Engineer: The target is the YXWGXW repeat-containing protein from Filimonas lacunae, possibly just one domain of it.

Target sequence: MKTLWKSLTMMSIGALLLSSCASEVAVTEQPMAPVVVQTAPPYPGAVWIGGEWHPRGRQYYYVQPHYVRPRPSRTWQQGYWRSTPRGHVWQRGHWR

Starting nanobody, numbered sequentially along the chain: QVQLQESGGGLVQPGGSLRLSCAASGLISDKYHMSWYRQAPGKERELVATTHEDGRFTQYADSVKGRFTISRDNAKNTVSLQMNSLKPEDTAVYYCNLLELVRGDYESYWGQGTQVTVSS

Computed backbone of the complex, before any changes:
Amino acid sequence: MKTLWKSLTMMSIGALLLSSCASEVAVTEQPMAPVVVQTAPPYPGAVWIGGEWHPRGRQYYYVQPHYVRPRPSRTWQQGYWRSTPRGHVWQRGHWR
Amino acid sequence: QVQLQESGGGLVQPGGSLRLSCAASGLISDKYHMSWYRQAPGKERELVATTHEDGRFTQYADSVKGRFTISRDNAKNTVSLQMNSLKPEDTAVYYCNLLELVRGDYESYWGQGTQVTVSS
């Protein structure tokens, strides 16, 4: 009775596919961002957050650049478009 | 979901004044930026004025400083733009924008736009 080993292999493949599909929105062409000219900081230490793309369904919408308060001992890392075999995925910015 | 209602656009002669208003509904956070942008035909959308989330700091594009005043009523979640000494170059569709801080991320919402026309 060797059919049980093949069933485990099929479950592993299925889990990988579901995880990959659930985690990333990929688009075939990068959307164009509106131009936003950076203004002077509104107060000392304000951090400029560059434009970000947020998923909405199977598309992205733009969140324009803006200033936020600094986080102690953290540096903002700007997001970017990452190429994948399925298309372009926005790698979200974060504090590091 | 946040919705923005803009009003106050229209036709005015050079040197005239208009007051734009934008009311927000559906907010789930009390931490948000409100801004005015504009877009003239064939041009890119540009920031005109903004209020920051604490309400103490405002910023203006250089082209409107001294002529435009942004104000905010947090009790009504409303931002207004008083536009004085209007010039033909101010002709554009004016858009209200709101950035709402939800769970550590900003979400961006736009109004439908209101036309401002300054005609000599």

Analyst: All the structures and outcomes here come from computation, with none measured by experiment.

Engineer: Round one changes the nanobody by F57L/Y106Q/S108D. How does it fare?

Analyst: It scores far below the starting design, which remains the parent. In the parent, F57 in CDR2 rests against target P42 and Y43. In CDR3, Y106 lies against target H66 and V68, while S108 touches V63 and hydrogen-bonds to Q64. The variant has no reliable pose. Removing aromatic rings and adding a charge could both hurt, but their effects can't be separated.

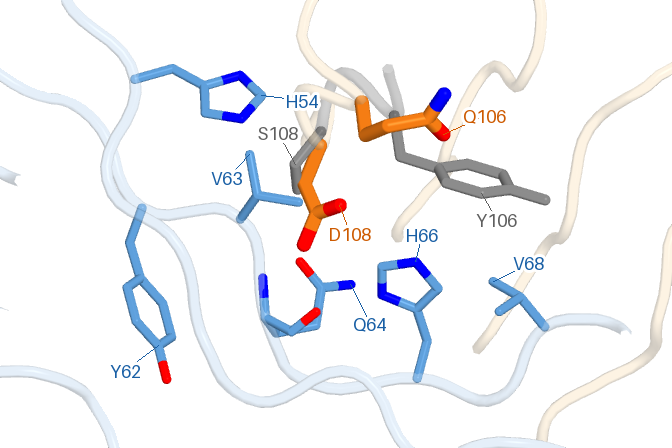
Y106Q/S108D overlaid on the parent's pose near target V63, Q64, H66 and V68, with old side chains gray, new ones orange and target residues blue. Throughout, dashed lines are the polar contacts of just the one model drawn; the description keeps to bonds found in a majority of the models.

Engineer: What about H52Y/F57W/D105L?

Analyst: This is expected to be a much weaker binder. Both CDR2 rings beside target P42 grow, and leucine in CDR3 cannot keep D105's salt bridge to target R92. Crowding or the lost polar contact might be responsible, though the placement is too uncertain to tell.

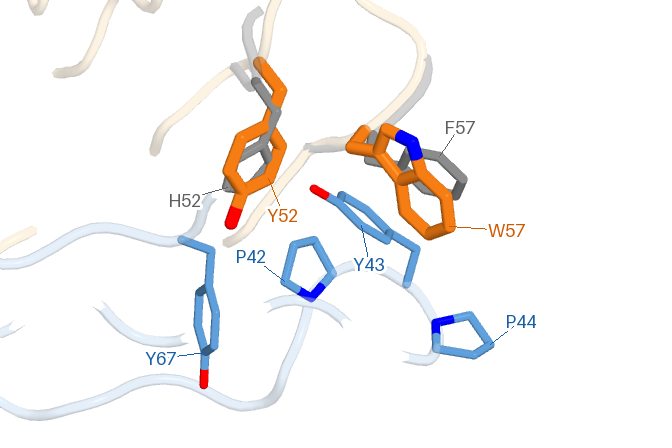
H52Y/F57W overlaid on the parent's pose, with target P42, Y43, P44 and Y67.

Engineer: Round three is F57Y/G104W.

Analyst: It scores well below the parent, without settling into a dependable pose. The ring facing target P42 and Y43 gains a hydroxyl, and a large indole replaces a CDR3 glycine that has no steady target contact. The contacts don't explain the drop.

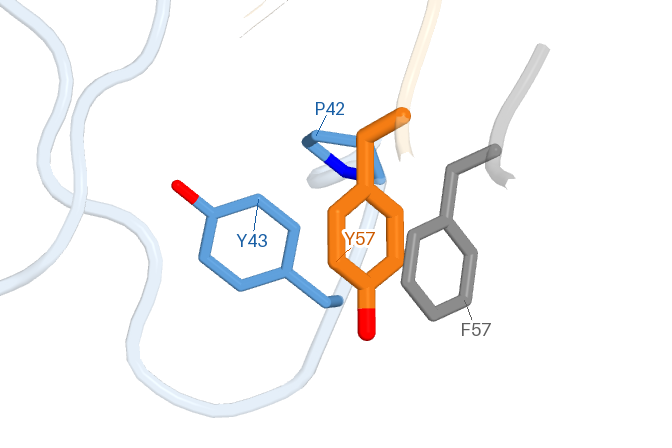
F57Y beside target P42 and Y43.

Engineer: And D105G/Y106T/S108A?

Analyst: A much weaker binder is expected. These smaller CDR3 residues remove the charge that pairs with target R92, the ring against H66 and V68, and the hydroxyl near Q64. No convincing complex emerges, plausibly because the loop gives up so much at once.

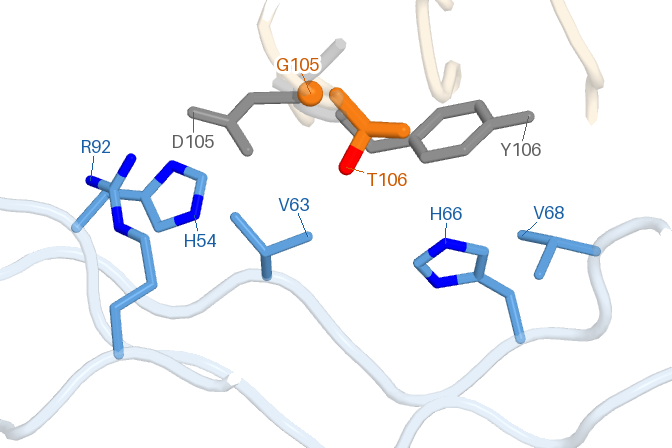
D105G/Y106T overlaid on the parent's pose, with target H66, V68 and R92.

Engineer: How does L101D/G104W do in round five?

Analyst: It scores above the parent and takes its place. Neither CDR3 position has a steady target contact beforehand, and D101 still has none, but W104 now spreads across target P70, R71, P72 and W95. Binder E107 also gains packing against target Y61, while L99 loses touch with Q64. An indole suits proline rings and the long arginine side chain, so W104 is the likelier contributor. Still, G104W also appears in round three, so its partners seem to matter.

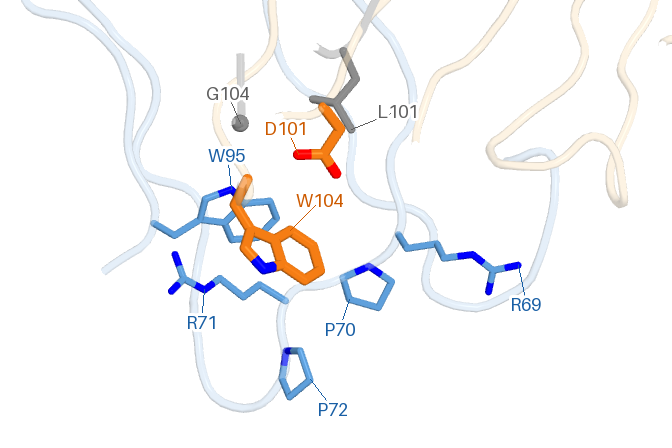
L101D/G104W with target R69, P70, R71, P72 and W95.

Engineer: From that parent, what does L99N do alone?

Analyst: It drops the design far below the parent. L99, in CDR3, leans against target H66, and with asparagine there the nanobody can't be placed reliably. The side chains are similar in size, which suggests that leucine's nonpolar surface matters, perhaps along with its shape.

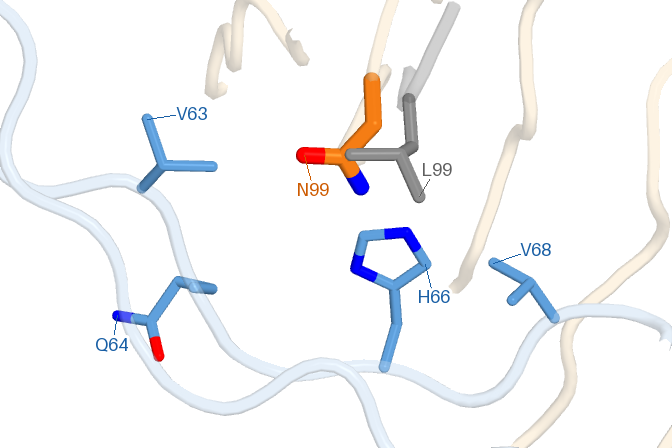
L99N with target V63, Q64, H66 and V68.

Engineer: Round seven combines R56S/L99M/S108R.

Analyst: The combination is expected to bind much more weakly, and its pose is unresolved. Serine removes a CDR2 positive charge near target R69, which ought to ease repulsion. However, methionine replaces the branched leucine against target H66, and a long arginine replaces the small serine against V63. Either could outweigh that relief.

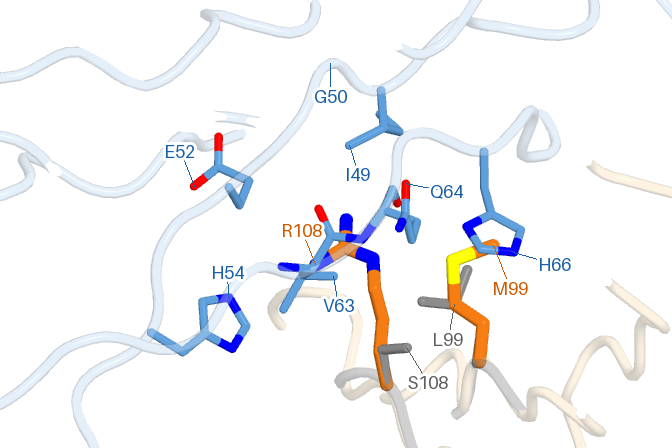
L99M/S108R overlaid on the parent's pose, with target V63, Q64 and H66.

Engineer: What happens with just D105Y?

Analyst: The variant scores far below the parent. The salt bridge from D105 to target R92 is no longer possible, and no trustworthy arrangement takes its place. A bulky ring is probably a poor replacement for a compact polar group here, though this doesn't show that the charge itself is required.

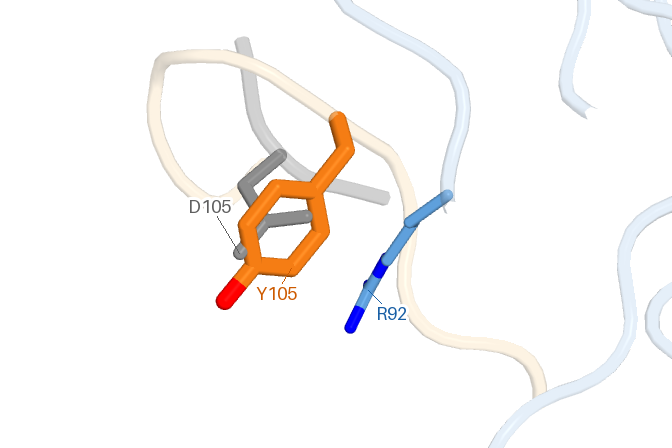
D105Y overlaid on the parent's pose beside target R92.

Engineer: Round nine is another single substitution, H52F.

Analyst: This one is expected to be a much stronger binder, and it becomes the parent. F52 in CDR2 meets the same target residues as the histidine, P42 and Y43, and binder Y106 gains contact with target W76. The likely explanation is that a wholly nonpolar ring fits this proline and tyrosine surface better, with no ring nitrogens to strip of water.

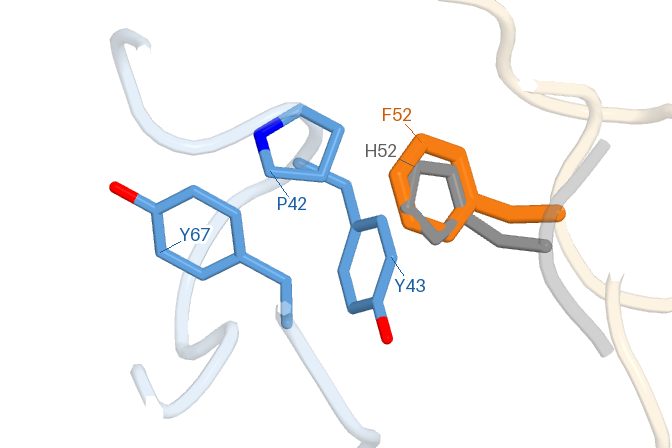
H52F with target P42, Y43 and Y67.

Engineer: Next, F57Y/N97D/S108D?

Analyst: That scores far below the new parent and yields no credible pose. Besides adding a hydroxyl near target Y43, it makes both N97 and S108 acidic. These CDR3 residues each hydrogen-bond to target Q64, so neighbouring negative charges around that neutral amide may be costly.

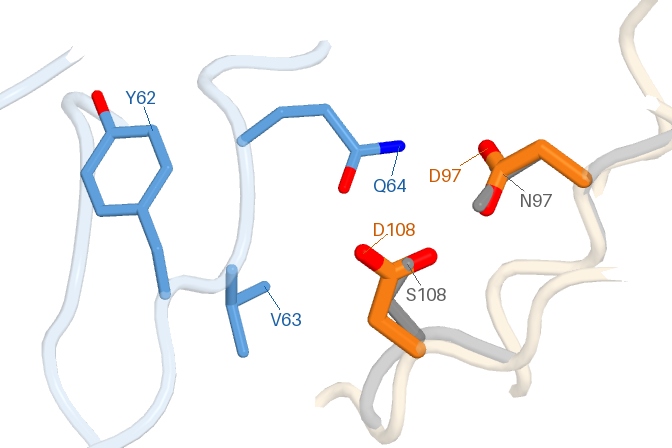
N97D/S108D overlaid on the parent's pose, with target Y62, V63 and Q64.

Engineer: What if the CDR3 aromatics trade identities, W104Y/Y106W?

Analyst: The swap is expected to be a far weaker binder. W104 covers target R69 through P72 plus W95, whereas Y104 reaches only R71. Y106 nestles among target I49, V68, W76 and W95 and hydrogen-bonds to W95, whereas W106 lies against H66 and V68. Binder E107 also loses its packing with target Y61. Each site seems to prefer a particular ring shape.

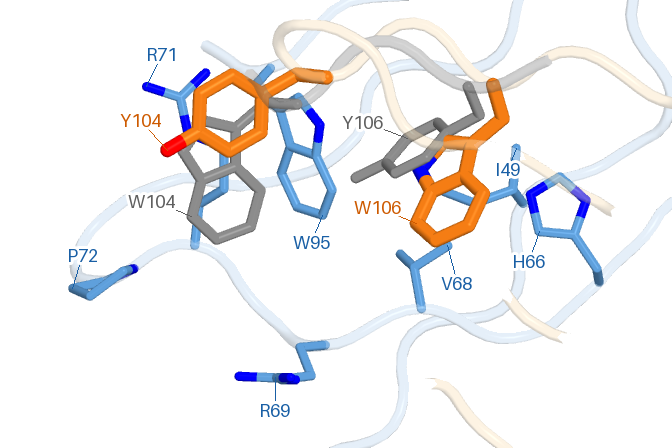
W104Y/Y106W with target I49, H66, V68, R71 and W95.

Engineer: Round twelve is F52W/L99F.

Analyst: It lands far below the parent in score. Both side chains grow, one facing target P42 and Y43 and the other facing H66, and the predicted placement becomes unreliable. Both remain hydrophobic, so a mismatch in size or shape at either site is a reasonable guess.

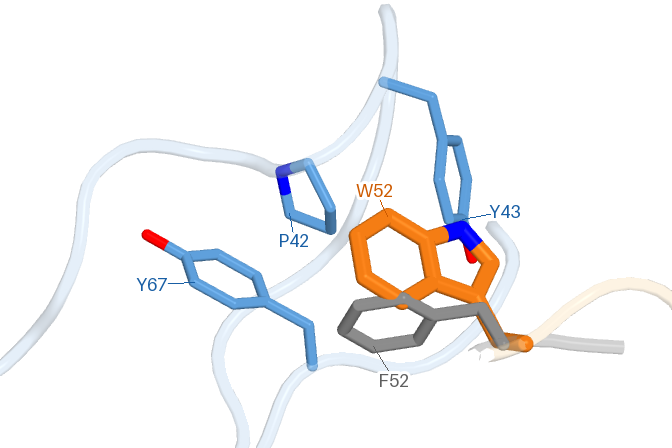
F52W overlaid on the parent's pose, with target P42, Y43 and Y67.

Engineer: How about N97S/D105W?

Analyst: Expect a much weaker binder. S97 keeps the hydrogen bond to target Q64, while W105 trades the salt bridge for packing against target H54 and R92. The nanobody shifts, its D101 pairing with target R71 and its Y106 meeting H66, but W104 comes away from P70, R71 and P72. The new contacts apparently don't repay that loss.

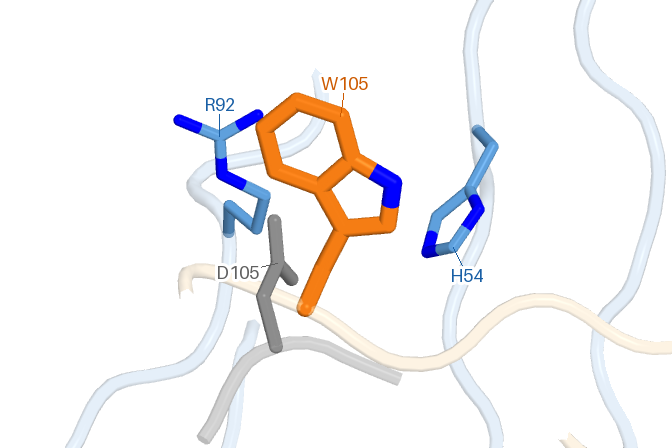
D105W with target H54 and R92.

Engineer: Round fourteen tries K31V/Y106N/S108T.

Analyst: The result scores far below the parent, with no well-defined complex. Valine shortens the CDR1 side chain lying along target R69, and threonine adds a methyl beside V63 and Q64. Asparagine is probably too small and polar to fill Y106's place among target I49, V68, W76 and W95, making it the main suspect, though it isn't tested alone.

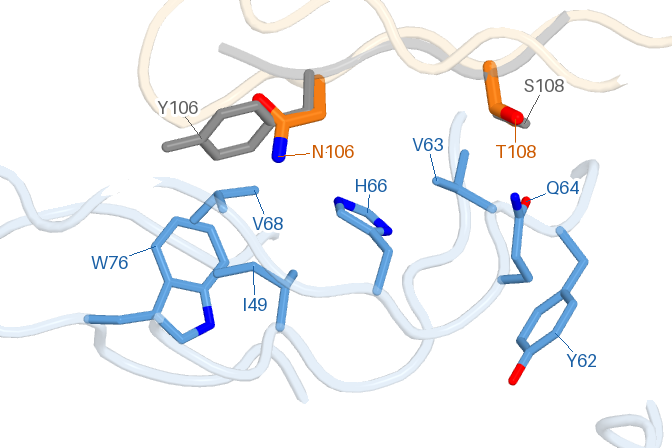
Y106N/S108T overlaid on the parent's pose, with target I49, V63, Q64, V68 and W76.

Engineer: And F57L/W104G?

Analyst: This pair is expected to bind far more weakly. L57 still touches target Y43, but G104 only grazes R71 where the indole covered a broad patch. As the pose moves, binder F52 loses target Y43, Y106 loses its packing with W95, and E107 its packing with Y61. Binder D54 gains a salt bridge to target R69 and Y106 meets H66, apparently without compensating. W104 may help hold the whole interface in position.

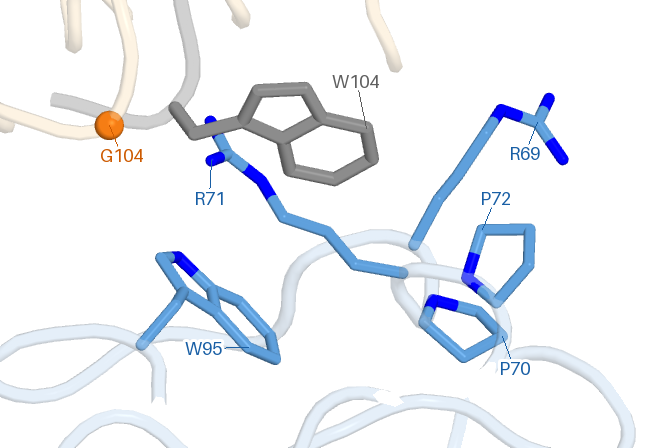
W104G with target R69, P70, R71, P72 and W95.

Engineer: What comes of H33S/F57Y/D105Q in round sixteen?

Analyst: It scores above the parent, so all three substitutions carry forward. H33 in CDR1 only brushes target H66 and Y67, and S33 makes no steady contact. Y57 keeps the contact with target Y43, and Q105 hydrogen-bonds to R92 in place of the salt bridge. A neutral polar partner can therefore serve R92, and F57Y is tolerated in this setting despite rounds three and ten. The contacts don't reveal which change brings the gain.

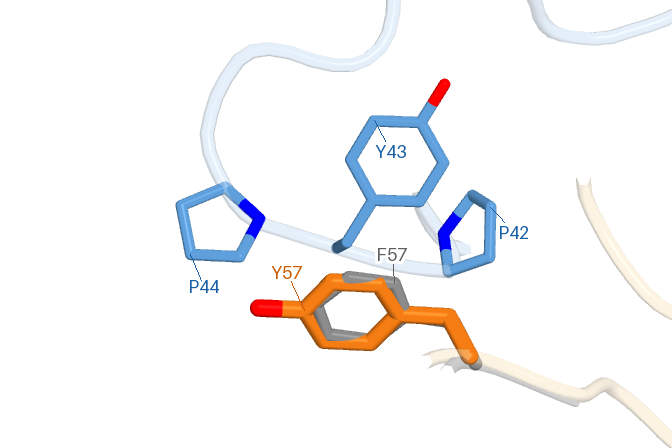
F57Y with target P42, Y43 and P44.

Engineer: Then Y57L/L99H/Y106D?

Analyst: It scores far below that parent, and no pose can be trusted. The ring by target Y43 goes, a polar imidazole faces H66, and a carboxylate replaces the tyrosine among I49, V68, W76 and W95. A charge in such nonpolar surroundings is probably costly, although the other substitutions may contribute.

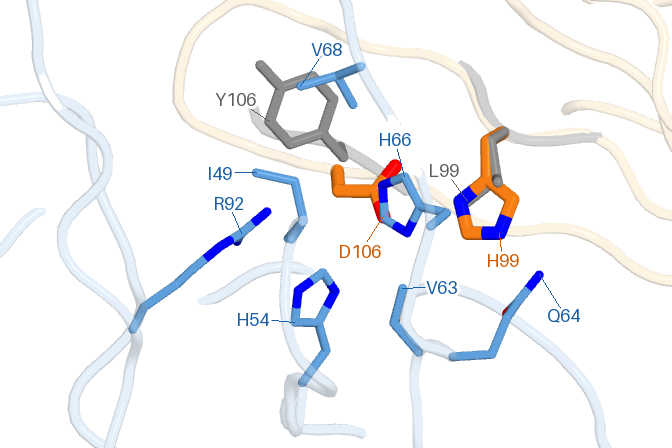
L99H/Y106D overlaid on the parent's pose, with target I49, H66 and V68.

Engineer: Round eighteen is W104G/Q105E.

Analyst: A weaker binder is expected. E105 restores a salt bridge to target R92, but G104 only skims R71, W76 and W95. Binder D101 switches its salt bridge from target R69 to R71, and K31 loses R69, while L99 gains Q64 and Y106 gains H66. These adjustments seem unable to replace the indole's broad contact.

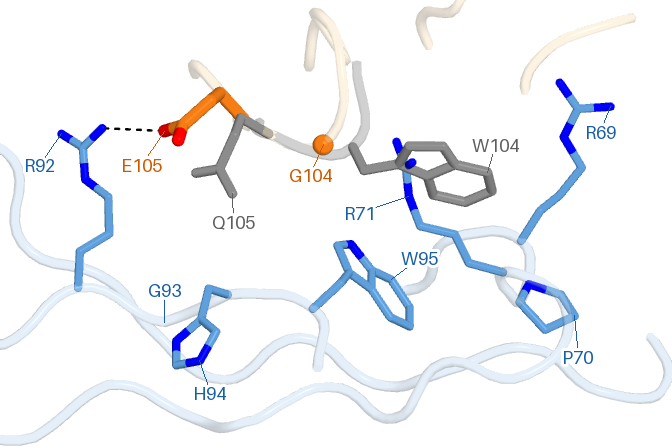
W104G/Q105E with target R69, P70, R71, R92 and W95.

Engineer: What about Y57R/W104G/Q105E?

Analyst: That scores far below the parent. It differs from round eighteen only by Y57R, and now the pose becomes unreliable too. With W104 already gone, a flexible, charged arginine appears to be a poor replacement for the ring against target Y43.

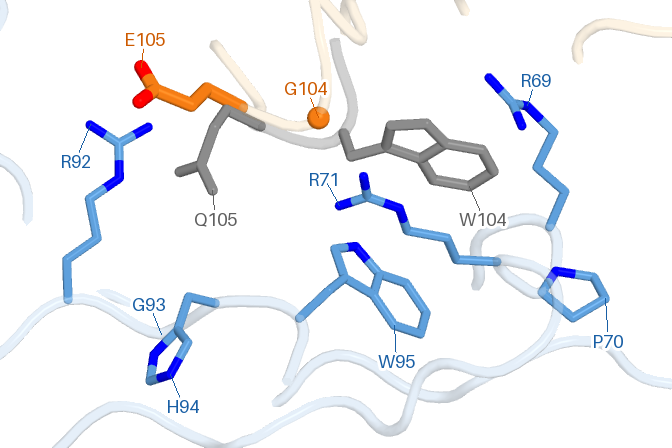
W104G/Q105E overlaid on the parent's pose, with target R69, P70, R71, R92 and W95.

Engineer: Which design is best overall?

Analyst: The round sixteen design, carrying H33S/H52F/F57Y/L101D/G104W/D105Q. It scores far above the start and has a confidently predicted interface.

Its sequence is: QVQLQESGGGLVQPGGSLRLSCAASGLISDKYSMSWYRQAPGKERELVATTFEDGRYTQYADSVKGRFTISRDNAKNTVSLQMNSLKPEDTAVYYCNLLEDVRWQYESYWGQGTQVTVSS

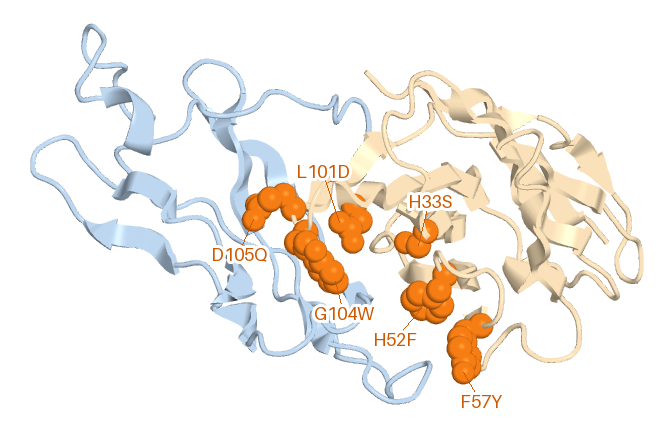
The whole final complex, with the target pale blue, the nanobody pale orange and side chains that differ from the start as orange spheres.

Engineer: So what does this target want from a binder?

Analyst: The predictions favor well-fitted rings at its nonpolar patches. On the nanobody, that means F52 against target P42 and Y43, tyrosine or phenylalanine at 57 beside Y43, W104 across R69 through P72 and W95, and Y106 among I49, V68, W76 and W95. Leucine at 99 suits target H66. The evidence is cleanest for positions 52 and 99, which are changed singly.

Polar contacts complete the modelled interface. Binder Y37, N97 and S108 hydrogen-bond to target Q64, Q59 to T39 and the A40 backbone, and E107 to H54 and Y61. Binder D101 pairs with target R69, and position 105 meets R92 well as glutamine or aspartate.

The predictions argue against bulky rings at 105, a polar residue at 99, and shrinking or swapping the aromatics at 104 and 106. On the weaker evidence of combined substitutions, they also discourage rings larger than phenylalanine at 52, arginine at 57, and charges at 97 or 108 beside target Q64.